# Tuning a nanobody against a LytR/AlgR regulator

A cysteine, second to last in its chain, marks one edge of the binding site on our target, a LytR/AlgR family transcriptional regulator from Eubacteriales (possibly just one domain of it).

The target sequence: MKLICREGDVNLTKDNFVYAESELHYVSIWVLENDALQKYSLRITLDGLEKQITVSDIWRIHKSFLVNATYVKAIRRYGVNLTTGNILSVSRAKYNAIQQKYTEYNRKICK

The starting nanobody: QVQLQESGGGLVQPGGSLRLSCAASGTLSSIVKIGWYRQAPGKERELVASIIASKFPNYAESVEGRFTISRDNVKNTLYLQMNSLKPEDTAMYYCRDDNDGSWGQGTQVTVSS

In silico complex, binder last:
């Protein structure tokens, strides 16, 4: 999936997309490149990005965050910890549903 | 598809150490996320440790601080160093390519006095 961003073009895959964050007029997309996170910005809504992403394990954890389940380390009441070290806010209303998604994701992986 | 083969399991006393190896038949570096899972008798398989690329490990709470996952893309081998082993670590240990869902055959680890 090719995106044209302020920093340049990026090809998103199910493996390199880590998370996206809504900002005032932009969405920041954090991509794993060469063992480091790289930021790409584009003028889109987070809702619009969510509809365009076709990979199956993208979770909307907050009005401001989409996360790839592959990178989730733990679900806590104060936030979702990523394996990359980031901690992202989770909506209070979504916490129980996201915890259930994580449990089911791990069960599917183990089968 | 990449084929995976585990080795290094065995019988060990509590407090002991083992190092598991998982040999990949293809190019390991093409697998972004790979991990170790275990299954005790009568239980579901569970994640033990996974690693994304070569820098971002993740561990189950029960093994954090005792186990270390690493990958060597030159040798096409994934490792699990297991220290301070406990009887509850007794299980069949599998490596898994988390990208395509391929499993190895497993290697038995038994921790008993």
């Amino acid at each position: 999936m090719k995106l044209i961003c302020r920093e340049g073009d990026v090809n998103l895959t199910k493996d390199n997309f880590v998370y996206a964050e809504s900002e005032l007029h932009y969405v920041s997309i954090w991509v794993l490149e060469n063992d480091a996170l790289q930021k790409y910005s584009l003028r889109i809504t987070l809702d619009g990005l969510e509809k365009q992403i076709t990979v199956s394990d993208i979770w909307r954890i907050h009005k401001s965050f989409l996360v790839n389940a592959t990178y989730v380390k733990a679900i806590r009441r104060y936030g979702v910890n990523l394996t990359t070290g980031n901690i992202l806010s989770v909506s209070r209303a979504k916490y129980n549903a996201i915890q259930q998604k994580y449990t089911e994701y791990n069960r599917k992986i183990c089968k | 598809q990449v084929q995976l083969q585990e080795s290094g399991g065995g019988l060990v006393q509590p407090g002991g150490s083992l190092r598991l190896s998982c040999a990949a038949s293809g190019t390991l570096s093409s697998i972004v996320k790979i991990g170790w899972y275990r299954q005790a008798p009568g239980k579901e398989r569970e994640l033990v440790a996974s690693i994304i690329a070569s820098k971002f490990p993740n561990y189950a709470e029960s093994v954090e601080g005792r186990f270390t996952i690493s990958r060597d893309n030159v040798k096409n081998t994934l490792y699990l160093q297991m220290n301070s082993l406990k009887p509850e670590d007794t299980a069949m240990y599998y490596c898994r390519d988390d990208n395509d869902g391929s499993w190895g055959q497993g290697t038995q680890v038994t921790v008993s006095s």

Nothing here is measured in a lab: every structure and outcome is a computed prediction. Numbering runs sequentially along each chain, without an antibody scheme.

In the starting model, the binder's framework residues Tyr37 and Trp103 rest against that cysteine, the target's Cys110. The binder's loops, CDR1 to CDR3, also reach the target. Each candidate makes one change to the baseline, the best design so far, which stays in place unless a candidate beats it.

## 1. F56H

The binder's Phe56, in CDR2, lies against the target's Leu32, Thr83 and Thr84. Does F56H push predicted affinity up or down?

Down. The model cannot place this candidate with confidence. Histidine's smaller, more polar ring probably covers the leucine and the threonine methyl groups less well.

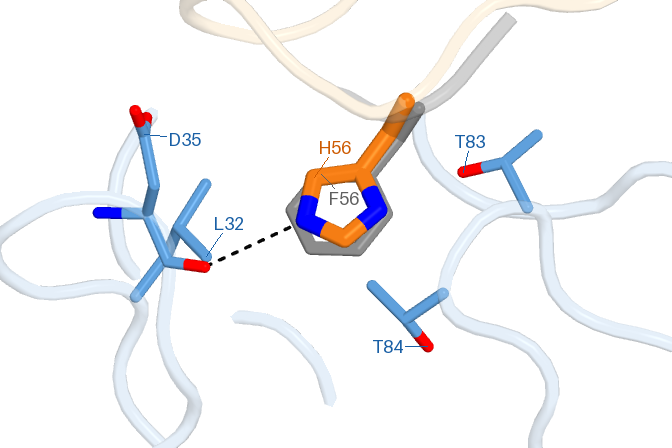
F56H near the target's Leu32, Asp35, Thr83 and Thr84, with the old side chain gray, the new one orange and target residues blue. Throughout, dashed lines are the polar contacts of just the one model drawn; the text follows the consensus of the predictions, so the two can differ.

## 2. S54R

Ser54, in CDR2, only grazes the target's Asp35. We need a binder at least as good as the baseline, so does S54R clear that bar?

Yes, it roughly matches it in the prediction. Arginine forms a salt bridge with Asp35, and the binder's Asn99 gains a hydrogen bond to the target's Asp15. Perhaps the cost of shedding water and fixing a long side chain cancels the gain. Ser54 stays.

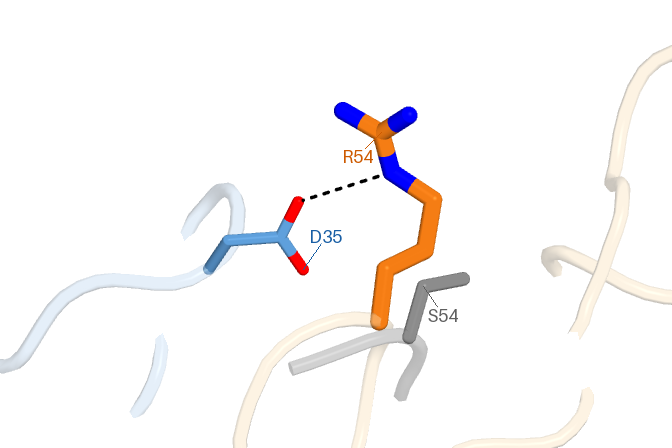
S54R beside the target's Asp35.

## 3. A53G

Ala53, also in CDR2, brushes the target's Asp35. Is A53G likely to make the binder stickier?

Yes, it is predicted to be stickier, and A53G enters the baseline. Glycine still only brushes Asp35, so its own contact explains little. Losing the methyl group may give the loop room or freedom to settle, and the binder's Ser54 backbone now hydrogen-bonds to Asp35.

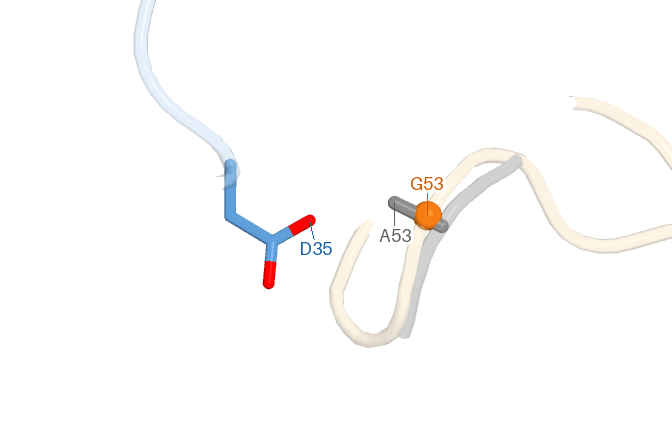
A53G beside the target's Asp35.

## 4. K33Y

Lys33, in CDR1, leans on the target's helical Thr70 and hydrogen-bonds to its backbone. Which way would you expect K33Y to move affinity?

Sharply down, in the prediction, with no reliable binding arrangement. A rigid ring probably cannot reproduce the way lysine's flexible chain brings a charged amine to a backbone oxygen.

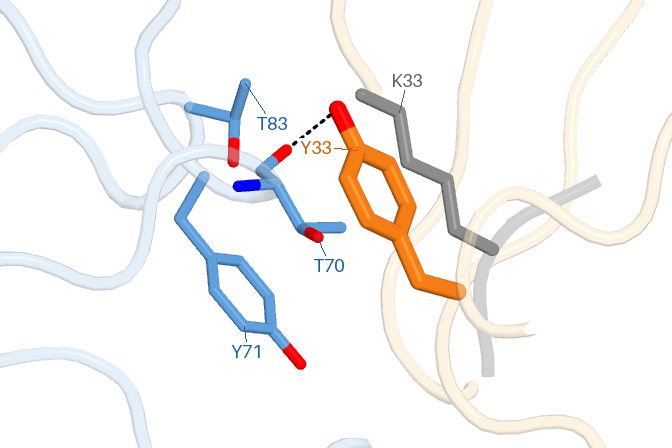
K33Y with the target's Thr70, Tyr71 and Thr83.

## 5. F56S

The binder's Phe56 now contacts the target's Asp35 as well as Leu32, Thr83 and Thr84. Does F56S at least hold the baseline's level?

No, its predicted binding falls far short, and its placement is uncertain. Serine removes the ring altogether, probably leaving this patch of the target uncovered.

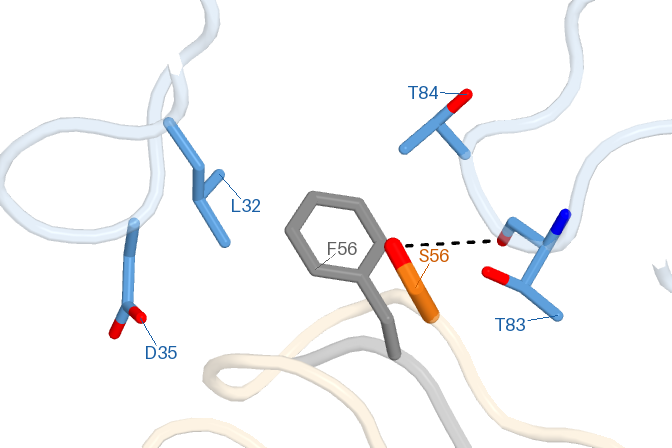
F56S with the target's Leu32, Asp35, Thr83 and Thr84.

## 6. G53F

The binder's Gly53 makes only glancing contact with the target's Asp35. Is G53F likely to tighten the grip?

No, the predicted grip is much weaker, and the model finds no convincing fit. With glycine ahead of alanine and phenylalanine far behind, this spot seems to lack room for a side chain, or to need glycine's backbone freedom.

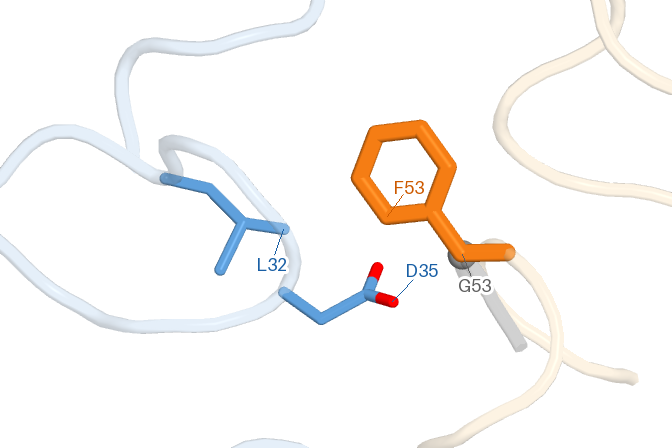
G53F near the target's Leu32 and Asp35.

## 7. N58D

Asn58, in CDR2, lightly touches the target's Lys73 and Thr83. In your view, does N58D raise or lower predicted affinity?

It lowers it. Aspartate sits more fully against both residues but forms no salt bridge with the lysine. The contacts do not explain the loss, though partly burying an unpaired charge could be costly.

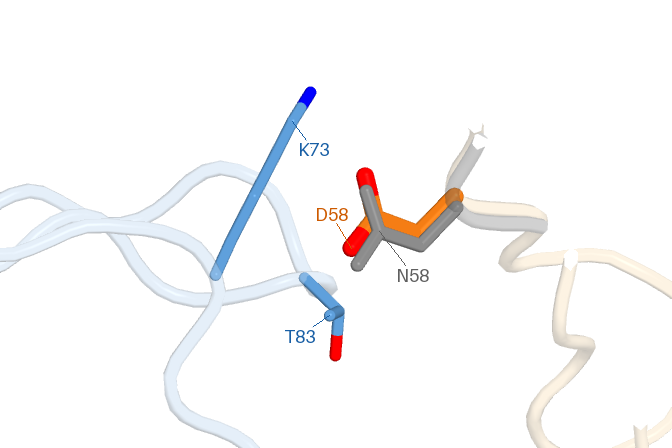
N58D with the target's Lys73 and Thr83.

## 8. R96V

Arg96, in CDR3, rests on the target's Ile109 and hydrogen-bonds to its backbone. Can R96V keep up with the baseline?

Yes, predicted binding is about level, although valine keeps no consistent contact with the target. Arginine's contacts may be worth little once its bulk and loss of mobility are paid for. With no gain, Arg96 stays.

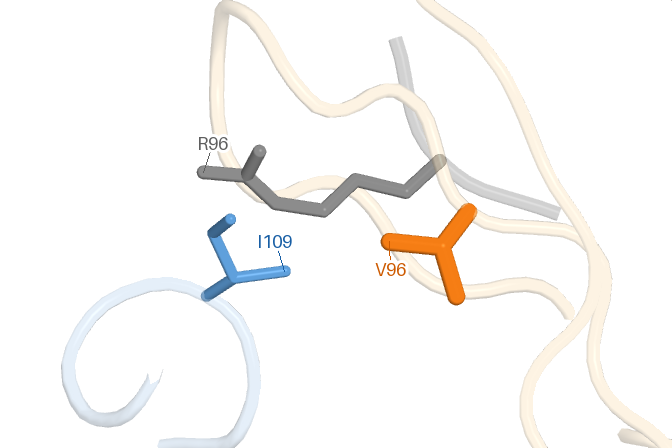
R96V beside the target's Ile109.

## 9. F56M

The ring of the binder's Phe56 spans the target's Leu32, Asp35, Thr83 and Thr84. Is F56M likely to be stickier?

No, the prediction makes it less sticky. Methionine keeps the leucine and both threonines, but neither it nor the binder's Lys55 now rests on Asp35. Greasiness alone seems insufficient, and a broad, rigid ring may help support the neighboring loop.

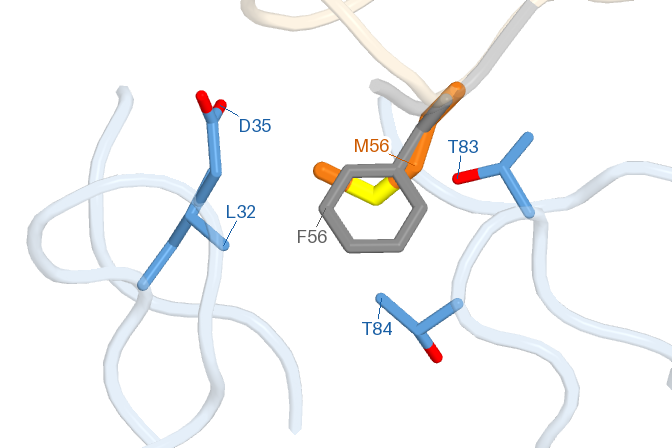
F56M with the target's Leu32, Asp35, Thr83 and Thr84.

## 10. K33D

The binder's Lys33 donates a hydrogen bond to the backbone of the target's Thr70. Does K33D send predicted affinity up or down?

Far down, and the model cannot settle on a trustworthy complex. Aspartate is short and would offer negative charge to a backbone oxygen. Together with the tyrosine result, this suggests a need for lysine's slender reach and positive tip.

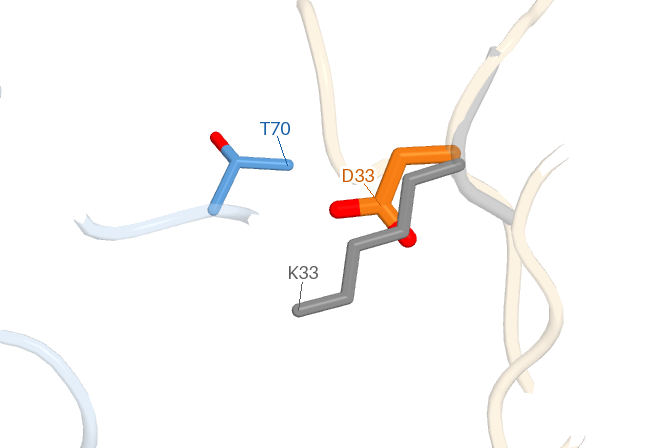
K33D beside the target's Thr70, with the candidate laid onto the earlier design's pose.

## 11. S54N

The binder's Ser54 has a backbone hydrogen bond with the target's Asp35. Does S54N meet the standard the baseline sets?

Yes, the two are predicted to be about equal. Asparagine keeps that bond and adds one from its side chain to Asp35. As with arginine, the extra polar contact may simply replace one with water. Ser54 stays.

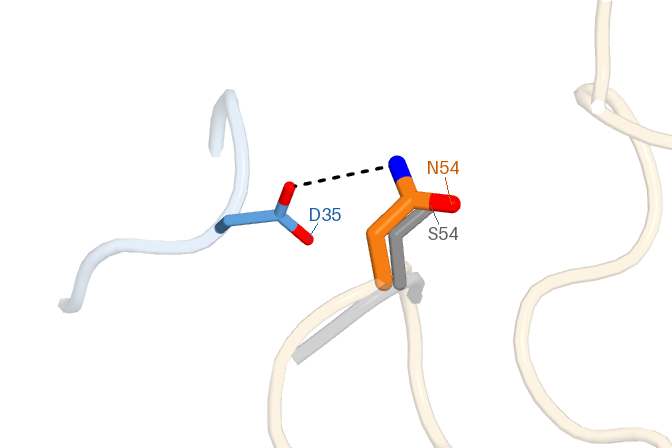
S54N beside the target's Asp35.

## 12. I52F

Ile52, in CDR2, nestles against the target's Thr70, Tyr71 and Thr83. Would I52F make the binder cling more tightly?

No, predicted binding is much weaker, with no dependable docking position. Both side chains are hydrophobic, so shape is the likely problem: a wide ring may not fit where compact, branched isoleucine does.

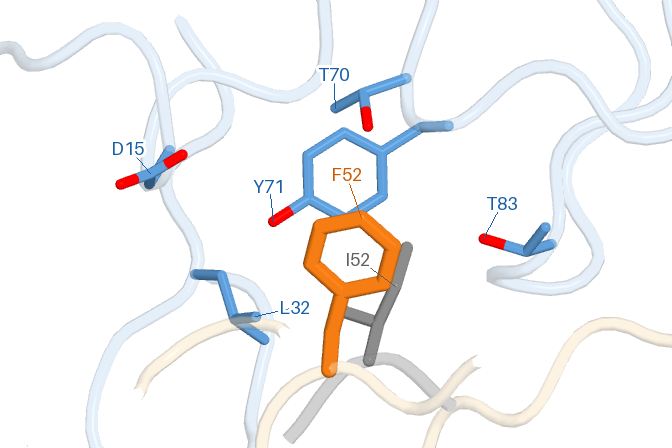
I52F among the target's Asp15, Leu32, Thr70, Tyr71 and Thr83.

## 13. S54D

The backbone of the binder's Ser54 bonds to the target's Asp35. What is your call on S54D: higher affinity or lower?

Lower, by prediction, and the bound position becomes uncertain. Similarly sized asparagine is tolerated, as is positive arginine, so repulsion between the two aspartates is the likely cause.

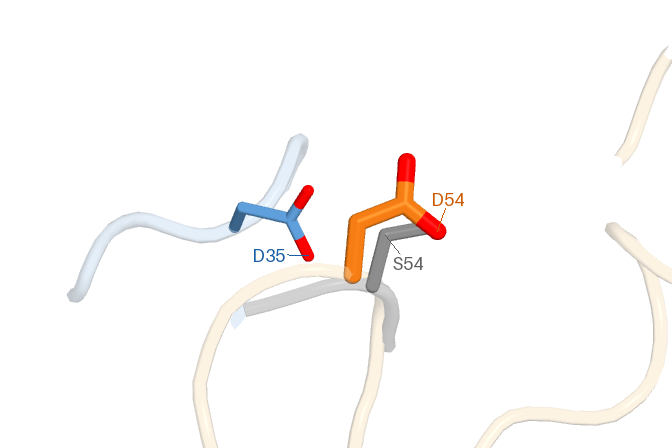
S54D beside the target's Asp35.

## 14. S54Y

Ser54 again starts with its backbone bonded to the target's Asp35. Is S54Y at least as good as the baseline?

No, it falls short in the prediction. The backbone bond survives, but the binder's Lys33 no longer lies against the target's Thr70. Since long, flexible arginine is tolerated here, the stiff ring may be what nudges the binder out of place.

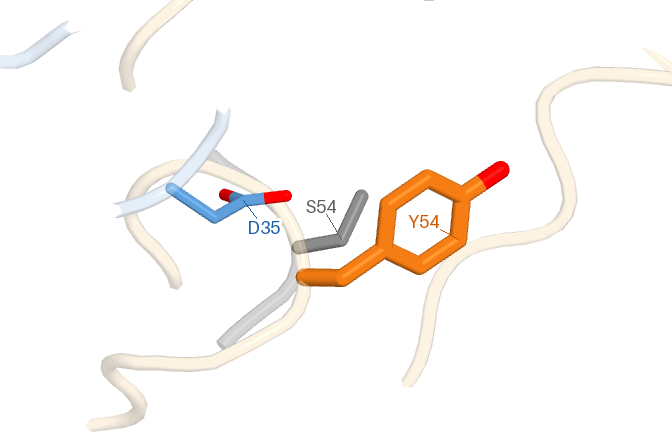
S54Y beside the target's Asp35.

## 15. R96K

The binder's Arg96 lies against the target's Ile109 and bonds to its backbone. Is R96K likely to add stickiness?

Yes, a great deal in the prediction, and R96K joins A53G in the baseline. Lysine keeps the backbone bond without resting on Ile109, while the binder's framework Arg45 gains a hydrogen bond to the backbone of the target's Cys110.

Backbone oxygens at a helix end suit positive donors. Lysine may serve them with less crowding than arginine, whereas valine sheds the bulk but loses the bond too.

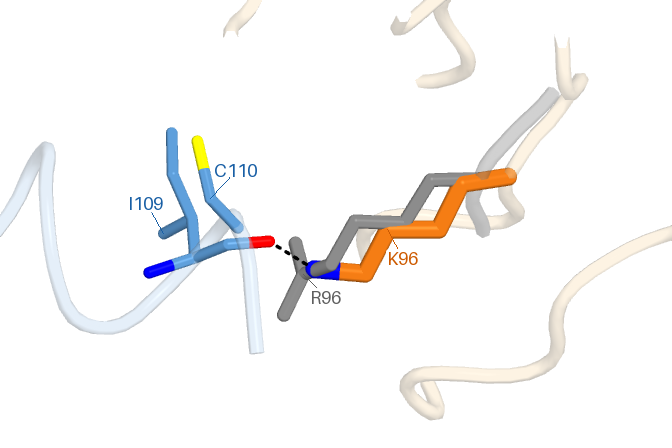
R96K with the target's Ile109 and Cys110.

## 16. V32K

Val32, in CDR1, sits against the target's Asp15. Do you expect V32K to move affinity up or down?

Neither direction, it seems from the prediction. Lysine only skims Asp15, forming no salt bridge, and the binder's Asn99 loses its backbone hydrogen bond to the target's Lys14. Any charge attraction may be offset by those looser contacts. Val32 stays.

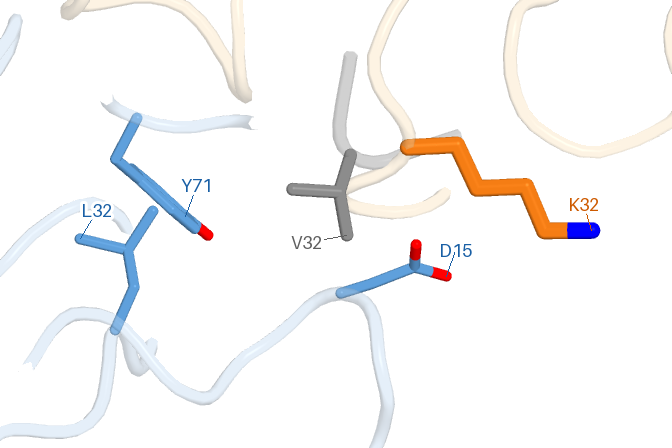
V32K near the target's Asp15, Leu32 and Tyr71.

## 17. F56Y

In this baseline, the binder's Phe56 covers the target's Asp35, Thr83 and Thr84. Does F56Y reach the baseline's mark?

Yes, predicted binding is about the same. Tyrosine keeps those contacts and adds a hydrogen bond to the Asp35 backbone. Unlike histidine, serine and methionine, it preserves the six-membered aromatic ring, which appears to be what matters. Phe56 stays.

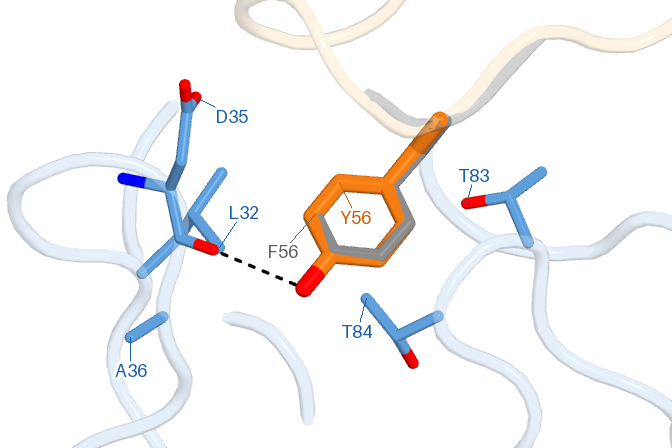
F56Y with the target's Leu32, Asp35, Ala36, Thr83 and Thr84.

## 18. K55Y

Lys55, in CDR2, lies alongside the target's Asp35. Is K55Y likely to be the stickier binder?

No, it is predicted to be much less sticky. Tyrosine still touches Asp35, but the binder's Arg45 loses its bond to the target's Cys110 backbone. Removing a positive charge beside the aspartate may weaken the attraction, and the lost framework bond hints that the whole binder shifts.

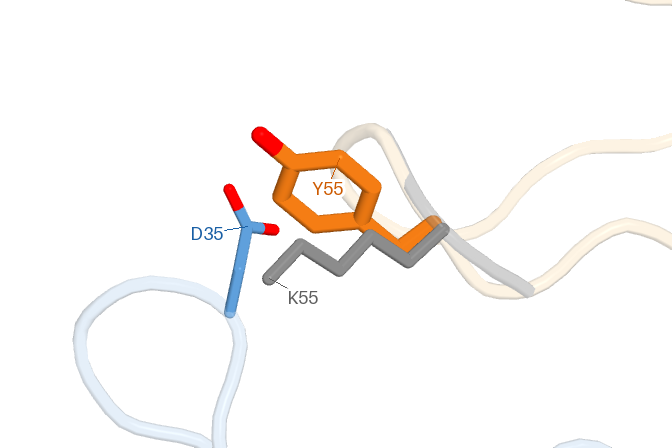
K55Y beside the target's Asp35.

## 19. N99S

Asn99, in CDR3, has a backbone hydrogen bond with the target's Lys14. Does N99S push predicted affinity up or down?

Up, and N99S is carried forward. Serine keeps the same bond, so the contacts do not explain the gain. A smaller side chain may let the loop sit more comfortably.

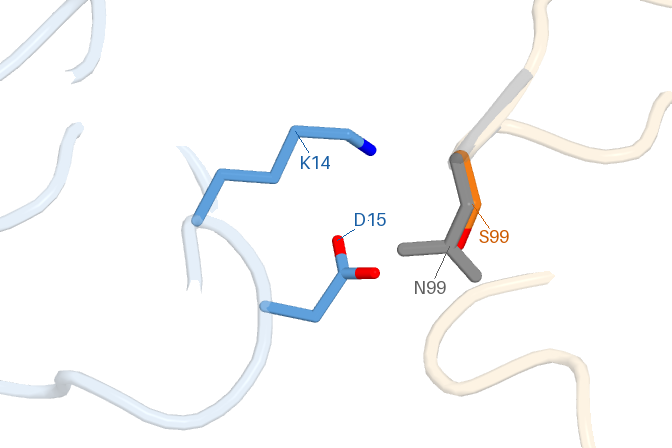
N99S near the target's Lys14 and Asp15.

## What this target wants

The best design combines A53G, R96K and N99S. It has a confidently modelled interface and is predicted to bind far better than the start.

Its sequence: QVQLQESGGGLVQPGGSLRLSCAASGTLSSIVKIGWYRQAPGKERELVASIIGSKFPNYAESVEGRFTISRDNVKNTLYLQMNSLKPEDTAMYYCKDDSDGSWGQGTQVTVSS

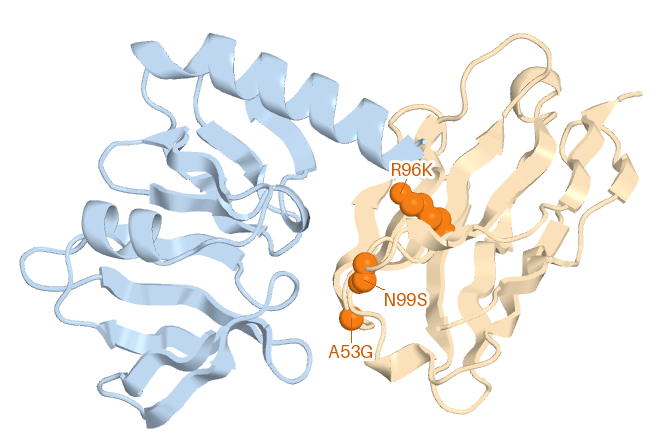
The final complex, with the target pale blue, the binder pale orange and the side chains that differ from the start as orange spheres.

In the binder's CDR2, the predictions favor compact, hydrophobic isoleucine at 52 against the target's Thr70 and Tyr71, glycine at 53, and lysine at 55 beside the target's Asp35. Position 56 does best with phenylalanine or tyrosine over the target's Thr83 and Thr84. Position 54 accepts serine, asparagine or arginine.

They also favor lysines at binder positions 33 and 96, reaching the target's backbone at Thr70 and Ile109, and small serine at 99. The framework's Tyr37, Arg45 and Trp103 gather around the target's Cys110, though no candidate changes them.

The predictions argue against aromatic rings at binder positions 33 and 52 through 55, aspartate at 33, 54 or 58, and giving up the six-membered ring at 56. Extra polar bonds from 54 or 56 to the target's Asp35 bring no clear predicted benefit, while every retained change makes a side chain smaller and keeps the position in touch with the target.